The target is the SF3 helicase domain of large T antigen from budgerigar fledgling disease virus: PDVDVIVDILQTMVKNPPKRRYYIFKGPVNTGKTTVAAAILALCTGASLNVNGTPDRLQFELGCAIDQFMVLFEDVKGTPEPDTNLPSGFGMVNLDNLRDHLEGSVPVNLERKHQNKVSQIFPPGIITMNNYVLPHTIQARARTLVNFKHIKVYAKALRNN

The starting design is an 81-residue minibinder: SPKRKLTREEYRELLQQVLLEIMRDIERELDAIGRRVKRKAKREGLDAMEAIFELLRLLLPLWAKNVAYTKRRVAEIAAQQ

The predicted pose of the binder on its target:
Amino acid sequence: PDVDVIVDILQTMVKNPPKRRYYIFKGPVNTGKTTVAAAILALCTGASLNVNGTPDRLQFELGCAIDQFMVLFEDVKGTPEPDTNLPSGFGMVNLDNLRDHLEGSVPVNLERKHQNKVSQIFPPGIITMNNYVLPHTIQARARTLVNFKHIKVYAKALRNN
Amino acid sequence: SPKRKLTREEYRELLQQVLLEIMRDIERELDAIGRRVKRKAKREGLDAMEAIFELLRLLLPLWAKNVAYTKRRVAEIAAQQ
């Protein structure tokens, strides 16, 4: 990643365009991907969503996006890449089923328990993932795939006062 | 005087308007801050992640101001309704 990518992300969150409005942060632990994603989420006052659970829980998890300007799908799990020793999960399948949400071209129905349903364009956002297989259909909907490598920035930042 | 309750759509529109005001302020400064960070990174030999964290550090003071502004504006408009 670089500064220009971060600027592009912030502009996209404000503009909320249809299509290609999700960024994928992919990389192993200790690469800064979660820290950067959390900082952007906090700056834009968005919501963090867990899509790794069962479909029953997904409906109400998605309701946390009501009136949010962006979302973070954090730590999405799927099929591990070879030799990664990662746990499998259903998060990528769940995301693949959220075509209208990720695309942002039509309103979707959102609901929190015991509250009225809301129809709104689902917010843009960021997907973070470890070294799981990235389905072509999800990558095709993303604006940018950002690869995070082992981070040395933490060591240098500690030395710089 | 009587105050009517905001509809869901009115409340959502209000939040969108306030966020856009905040993000326009950030956007106007964002290109300048981005250029400043890129120049610093070149001068001091910062790598990409160091430059990103410097950018985020420079944006951080706007965070507290934006939260306080958002809360105040929502409260003001709600009190007028």

The site centres on two helical stretches of the target, one carrying Val3, Ile6, Val7, Leu10 and Val14, the other Val36, Ala39 and Leu43. Target Phe69 extends this hydrophobic surface. The binder lays two helices across it, with salt bridges from its Lys38 to target Asp4 and from its Arg8 to target Asp67. All structures and outcomes here are computed predictions, not laboratory measurements. Each step makes one mutation in the reference, meaning the best binder so far, and is compared with it.

The first step puts tryptophan in place of Leu30, which lies in the binder's first helix against target Val7 and Leu10. Predicted affinity is much lower, and the mutation is dropped. The binder can no longer be placed reliably, so new contacts are uncertain, but the bulky indole may not fit where leucine does.

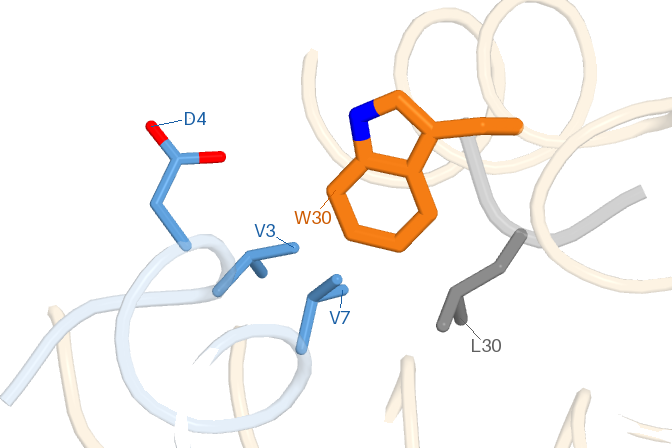
Tryptophan (orange) in place of Leu30 (gray) near target Val3, Asp4 and Val7 (blue), with the old binder overlaid on the new pose. The close-ups each come from a single predicted structure, whose polar contacts are dashed; the text counts only contacts that most of the models share.

One turn along, methionine goes in place of Gly34, which only grazes target Val3. This variant has lower predicted affinity and is set aside. Again there is no trustworthy pose; possibly the helix passes too near the target to house a long side chain.

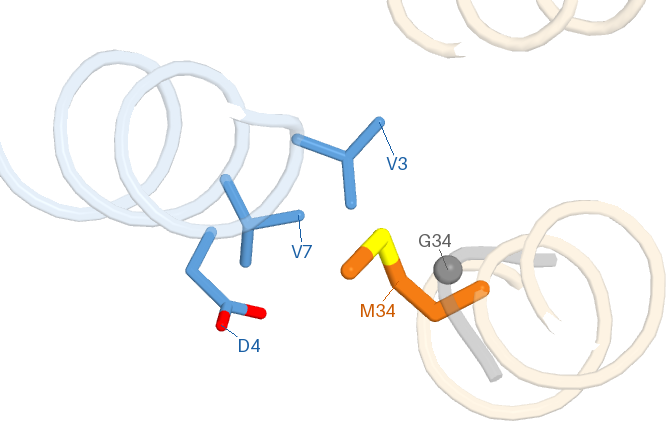
Methionine in place of Gly34, near target Val3, Asp4 and Val7.

In the binder's second helix, phenylalanine is tried in place of Trp63, which rests on target Ala42 and Leu43. Predicted affinity is essentially unchanged, so tryptophan stays. The phenyl ring meets target Leu10, Val14, Leu43 and Cys44, suggesting that either aromatic group can cover this hydrophobic patch.

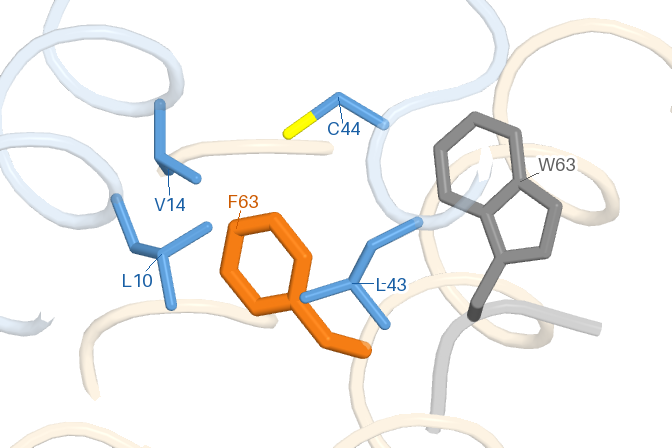
Phenylalanine in place of Trp63, with target Leu10, Val14, Leu43 and Cys44 and the old binder overlaid on the new pose.

Next comes alanine in place of Leu59, a second-helix residue lying against target Leu43. Predicted affinity is much higher, and this variant becomes the reference. Ala59 only brushes target Leu10 and Leu43, but the first helix gains contacts: binder Met23 with target Lys15, binder Ile26 with target Val14, and a hydrogen bond from the backbone of binder Glu27 to target Gln11. Removing bulk probably lets the whole binder settle better.

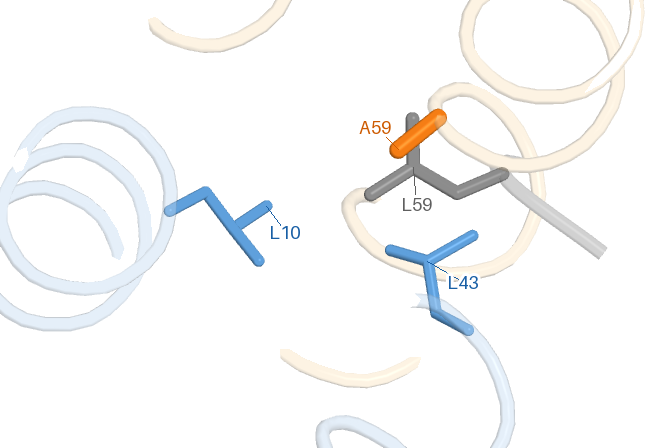
Alanine in place of Leu59, near target Leu10 and Leu43.

With Ala59 carried forward, methionine goes in place of Phe53, whose ring reaches from the second helix to target Thr35 and Val36. The result is lower predicted affinity, and phenylalanine is retained. Methionine merely skims target Ala39; a flexible chain seems a poor substitute for the ring's broad face.

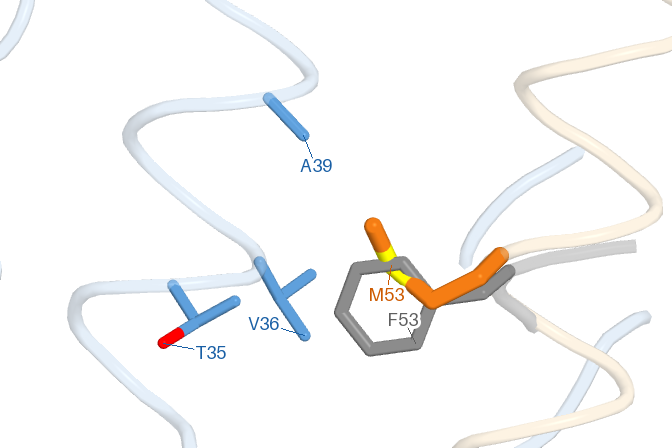
Methionine in place of Phe53, with target Thr35, Val36 and Ala39.

The next step places tyrosine at binder Ile26, a first-helix neighbour of target Val14. Predicted affinity is lower, leaving the reference as it is. Tyrosine touches target Leu10 and Val14 and hydrogen-bonds to the Leu10 backbone, while binder Glu27 loses its packing against target Lys15. Accommodating the ring may cost more than its contacts return.

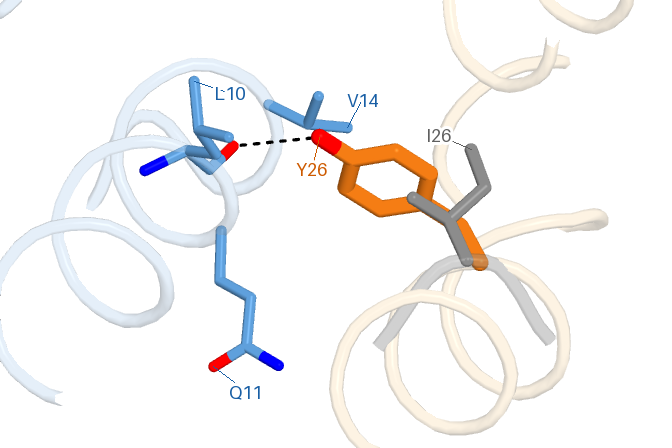
Tyrosine in place of Ile26, with target Leu10, Gln11 and Val14.

Early in the second helix, tryptophan goes in place of Met49, which contacts target Gly32, Val36, Phe148 and Ile151. Predicted affinity comes out far lower, so methionine stays. The indole reaches further, to target residues including Tyr154 and Ala157, but binder Ile52 and Phe53 both lose target Val36. One large residue apparently gains contacts at its neighbours' expense.

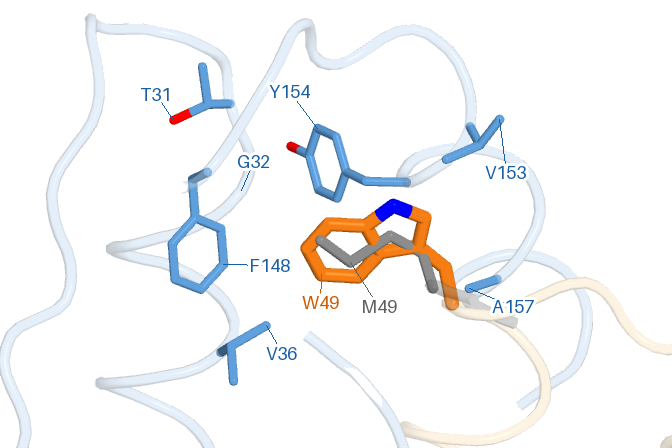
Tryptophan in place of Met49, among target Gly32, Val36, Phe148, Tyr154 and Ala157.

In the binder's connecting loop, threonine is tried in place of Asp47, which lightly touches target Val153 and Tyr154. The mutation gives much lower predicted affinity and is discarded. Threonine sits against target Tyr154, while the distant salt bridge from binder Arg12 to target Asp67 disappears. Local contacts do not explain the drop, though aspartate may help shape the turn between the helices.

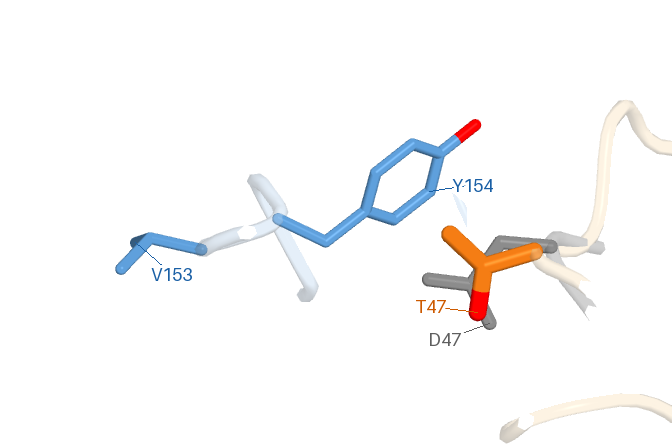
Threonine in place of Asp47, beside target Val153 and Tyr154.

Isoleucine now goes in place of binder Trp63, which in this reference covers target Leu10, Val14, Leu43, Cys44 and Phe69 and hydrogen-bonds to the Leu43 backbone. Predicted affinity is far lower, and tryptophan remains. Isoleucine reaches only target Leu43 and Cys44, and binder Arg8 and Arg12 lose their salt bridges to target Asp67. Since phenylalanine is tolerated in the starting design, the likely requirement is an aromatic ring's reach.

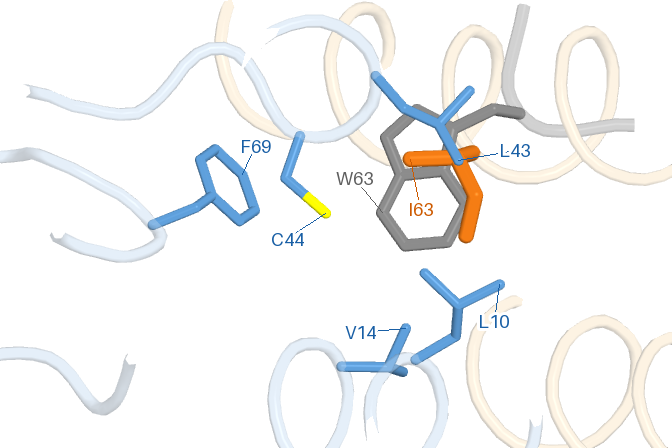
Isoleucine in place of Trp63, with target Leu10, Val14, Leu43, Cys44 and Phe69.

Another step puts lysine in place of Arg12, the first-helix residue salt-bridged to target Asp67. Predicted affinity holds about level, and the reference keeps arginine. Lysine makes only glancing contact with target Asp67, Ser119 and Gln120, so this particular bridge probably contributes little.

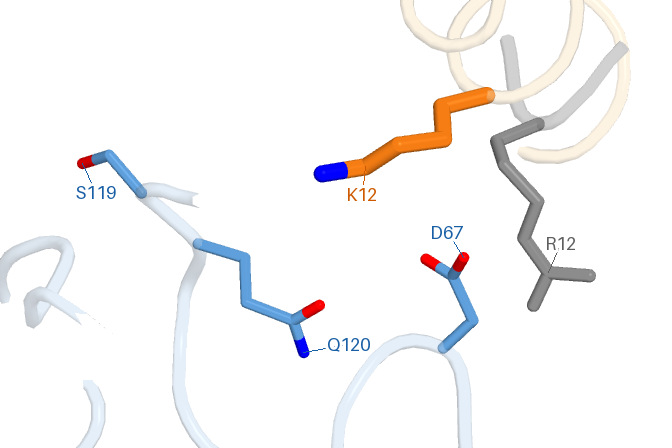
Lysine in place of Arg12, near target Asp67, Ser119 and Gln120.

Glycine then goes in place of Leu60, which leans from the second helix onto target Leu43. Predicted affinity is higher, and Gly60 joins Ala59 in the reference. Glycine hardly contacts target Leu43, while binder Leu56 gains target Ile6. Glycine usually destabilizes a helix, so relief of crowding around target Leu43 may outweigh that cost.

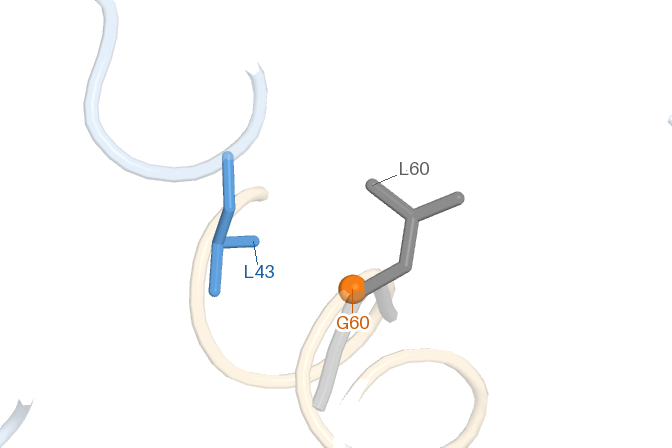
Glycine in place of Leu60, beside target Leu43.

On this background, isoleucine is again tried in place of binder Trp63, which has kept its packing partners and its hydrogen bond to the target backbone. Predicted affinity is lower, and the mutation is not kept. Contact again shrinks to target Leu43 and Cys44, and the salt bridges to target Asp67 go. Trimming binder position 60 does not seem to compensate for isoleucine's short reach.

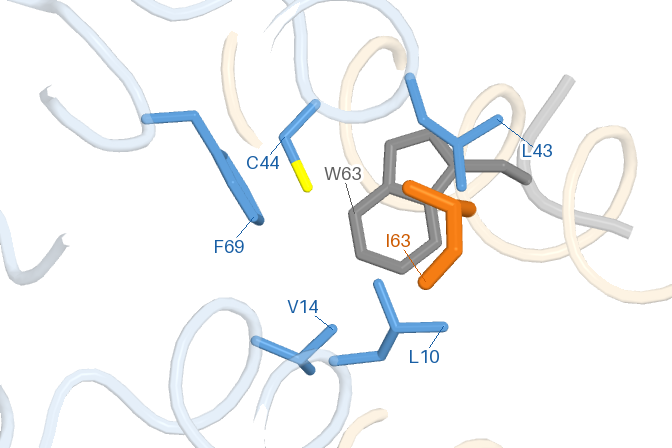
Isoleucine in place of Trp63 in the Gly60 binder, with target Leu10, Val14, Leu43, Cys44 and Phe69.

Late in the first helix, leucine goes in place of Val37, which just reaches target Val3. Much lower predicted affinity follows, so valine stays. Leucine touches that residue just as lightly, while binder Leu56 loses target Ile6 and binder Trp63 loses target Leu10. The local contact offers no explanation; the binder may have shifted as a whole.

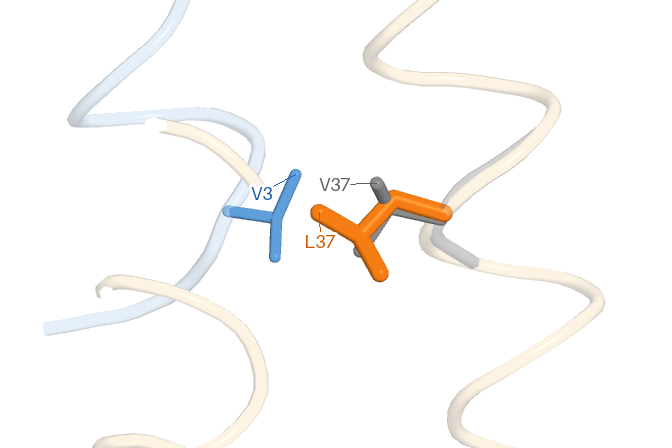
Leucine in place of Val37, beside target Val3.

The following mutation is tyrosine in place of Leu56, a second-helix contact of target Ile6. Predicted affinity is far lower, and the reference stands. The binder adopts a different pose, with tyrosine against target Gly32 and Val36, which suggests that the original arrangement has no room for the ring.

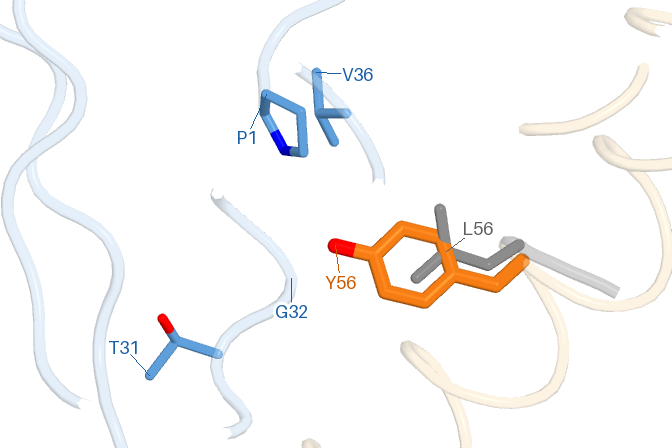
Tyrosine in place of Leu56, with target Pro1, Thr31, Gly32 and Val36 and the old binder overlaid on the new pose.

Serine is tried in place of binder Leu30, which now lies against target Leu10 and Gln11. Predicted affinity ends up lower, so leucine is kept. Serine hydrogen-bonds to target Gln11 but gives up the hydrophobic packing. Taken with the tryptophan variant, this points to a position suited to a medium-sized nonpolar side chain.

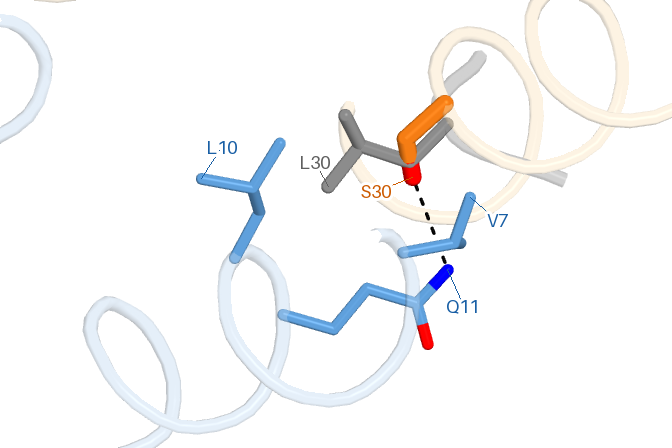
Serine in place of Leu30, with target Val7, Leu10 and Gln11.

Earlier in the same helix, tryptophan goes in place of Leu19, which makes slight contact with target Phe69. Predicted affinity is higher, and the mutation enters the reference. The indole lies against target Val14 and Phe69 and hydrogen-bonds to the Val14 backbone, while binder Leu56 gains target Leu43. Tryptophan probably fills space that leucine leaves open, with its ring NH finding a polar partner.

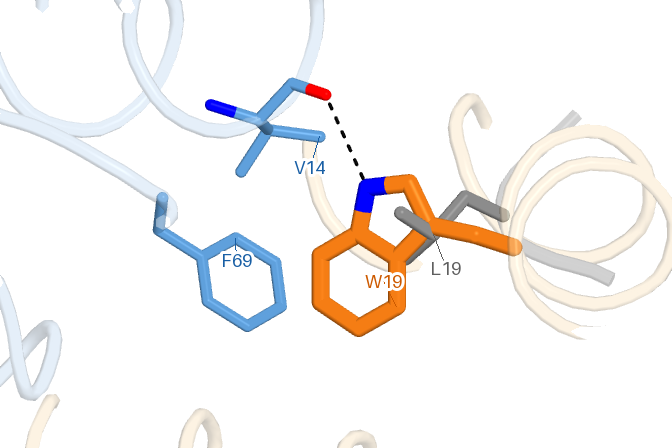
Tryptophan in place of Leu19, with target Val14 and Phe69.

The best design overall combines Trp19, Ala59 and Gly60, and has a confidently modelled interface and much higher predicted affinity than the start: SPKRKLTREEYRELLQQVWLEIMRDIERELDAIGRRVKRKAKREGLDAMEAIFELLRLAGPLWAKNVAYTKRRVAEIAAQQ

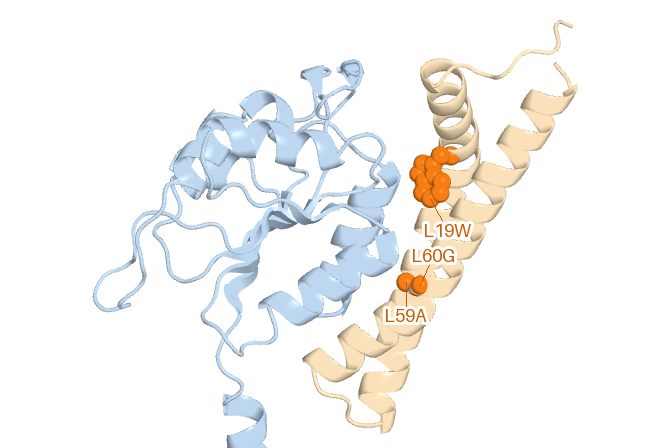
The final complex, with the target pale blue, the binder pale orange and the side chains that differ from the start as orange spheres.

For this target, the predictions favor a hydrophobic face whose side chains are sized to the surface beneath them. Aromatic residues suit three binder positions: tryptophan at 19 against target Val14 and Phe69, phenylalanine at 53 over target Thr35 and Val36, and tryptophan at 63 spanning target Val14, Leu43 and Cys44. Phenylalanine also serves at 63 in the starting design, whereas isoleucine fares poorly in both backgrounds tried. Binder positions 59 and 60, facing target Leu43, do better with small residues than with leucine.

Elsewhere, the predictions favor keeping the moderate nonpolar side chains of binder Ile26, Leu30, Met49 and Leu56, along with Gly34, Val37 and the loop's Asp47, while binder position 12 accepts arginine or lysine. They disfavor large rings at 26, 30, 49 and 56, longer side chains at 34 and 37, and trading the packing at 30 for a hydrogen bond. Added contacts at one position appear to help only when the rest of both helices can stay well seated.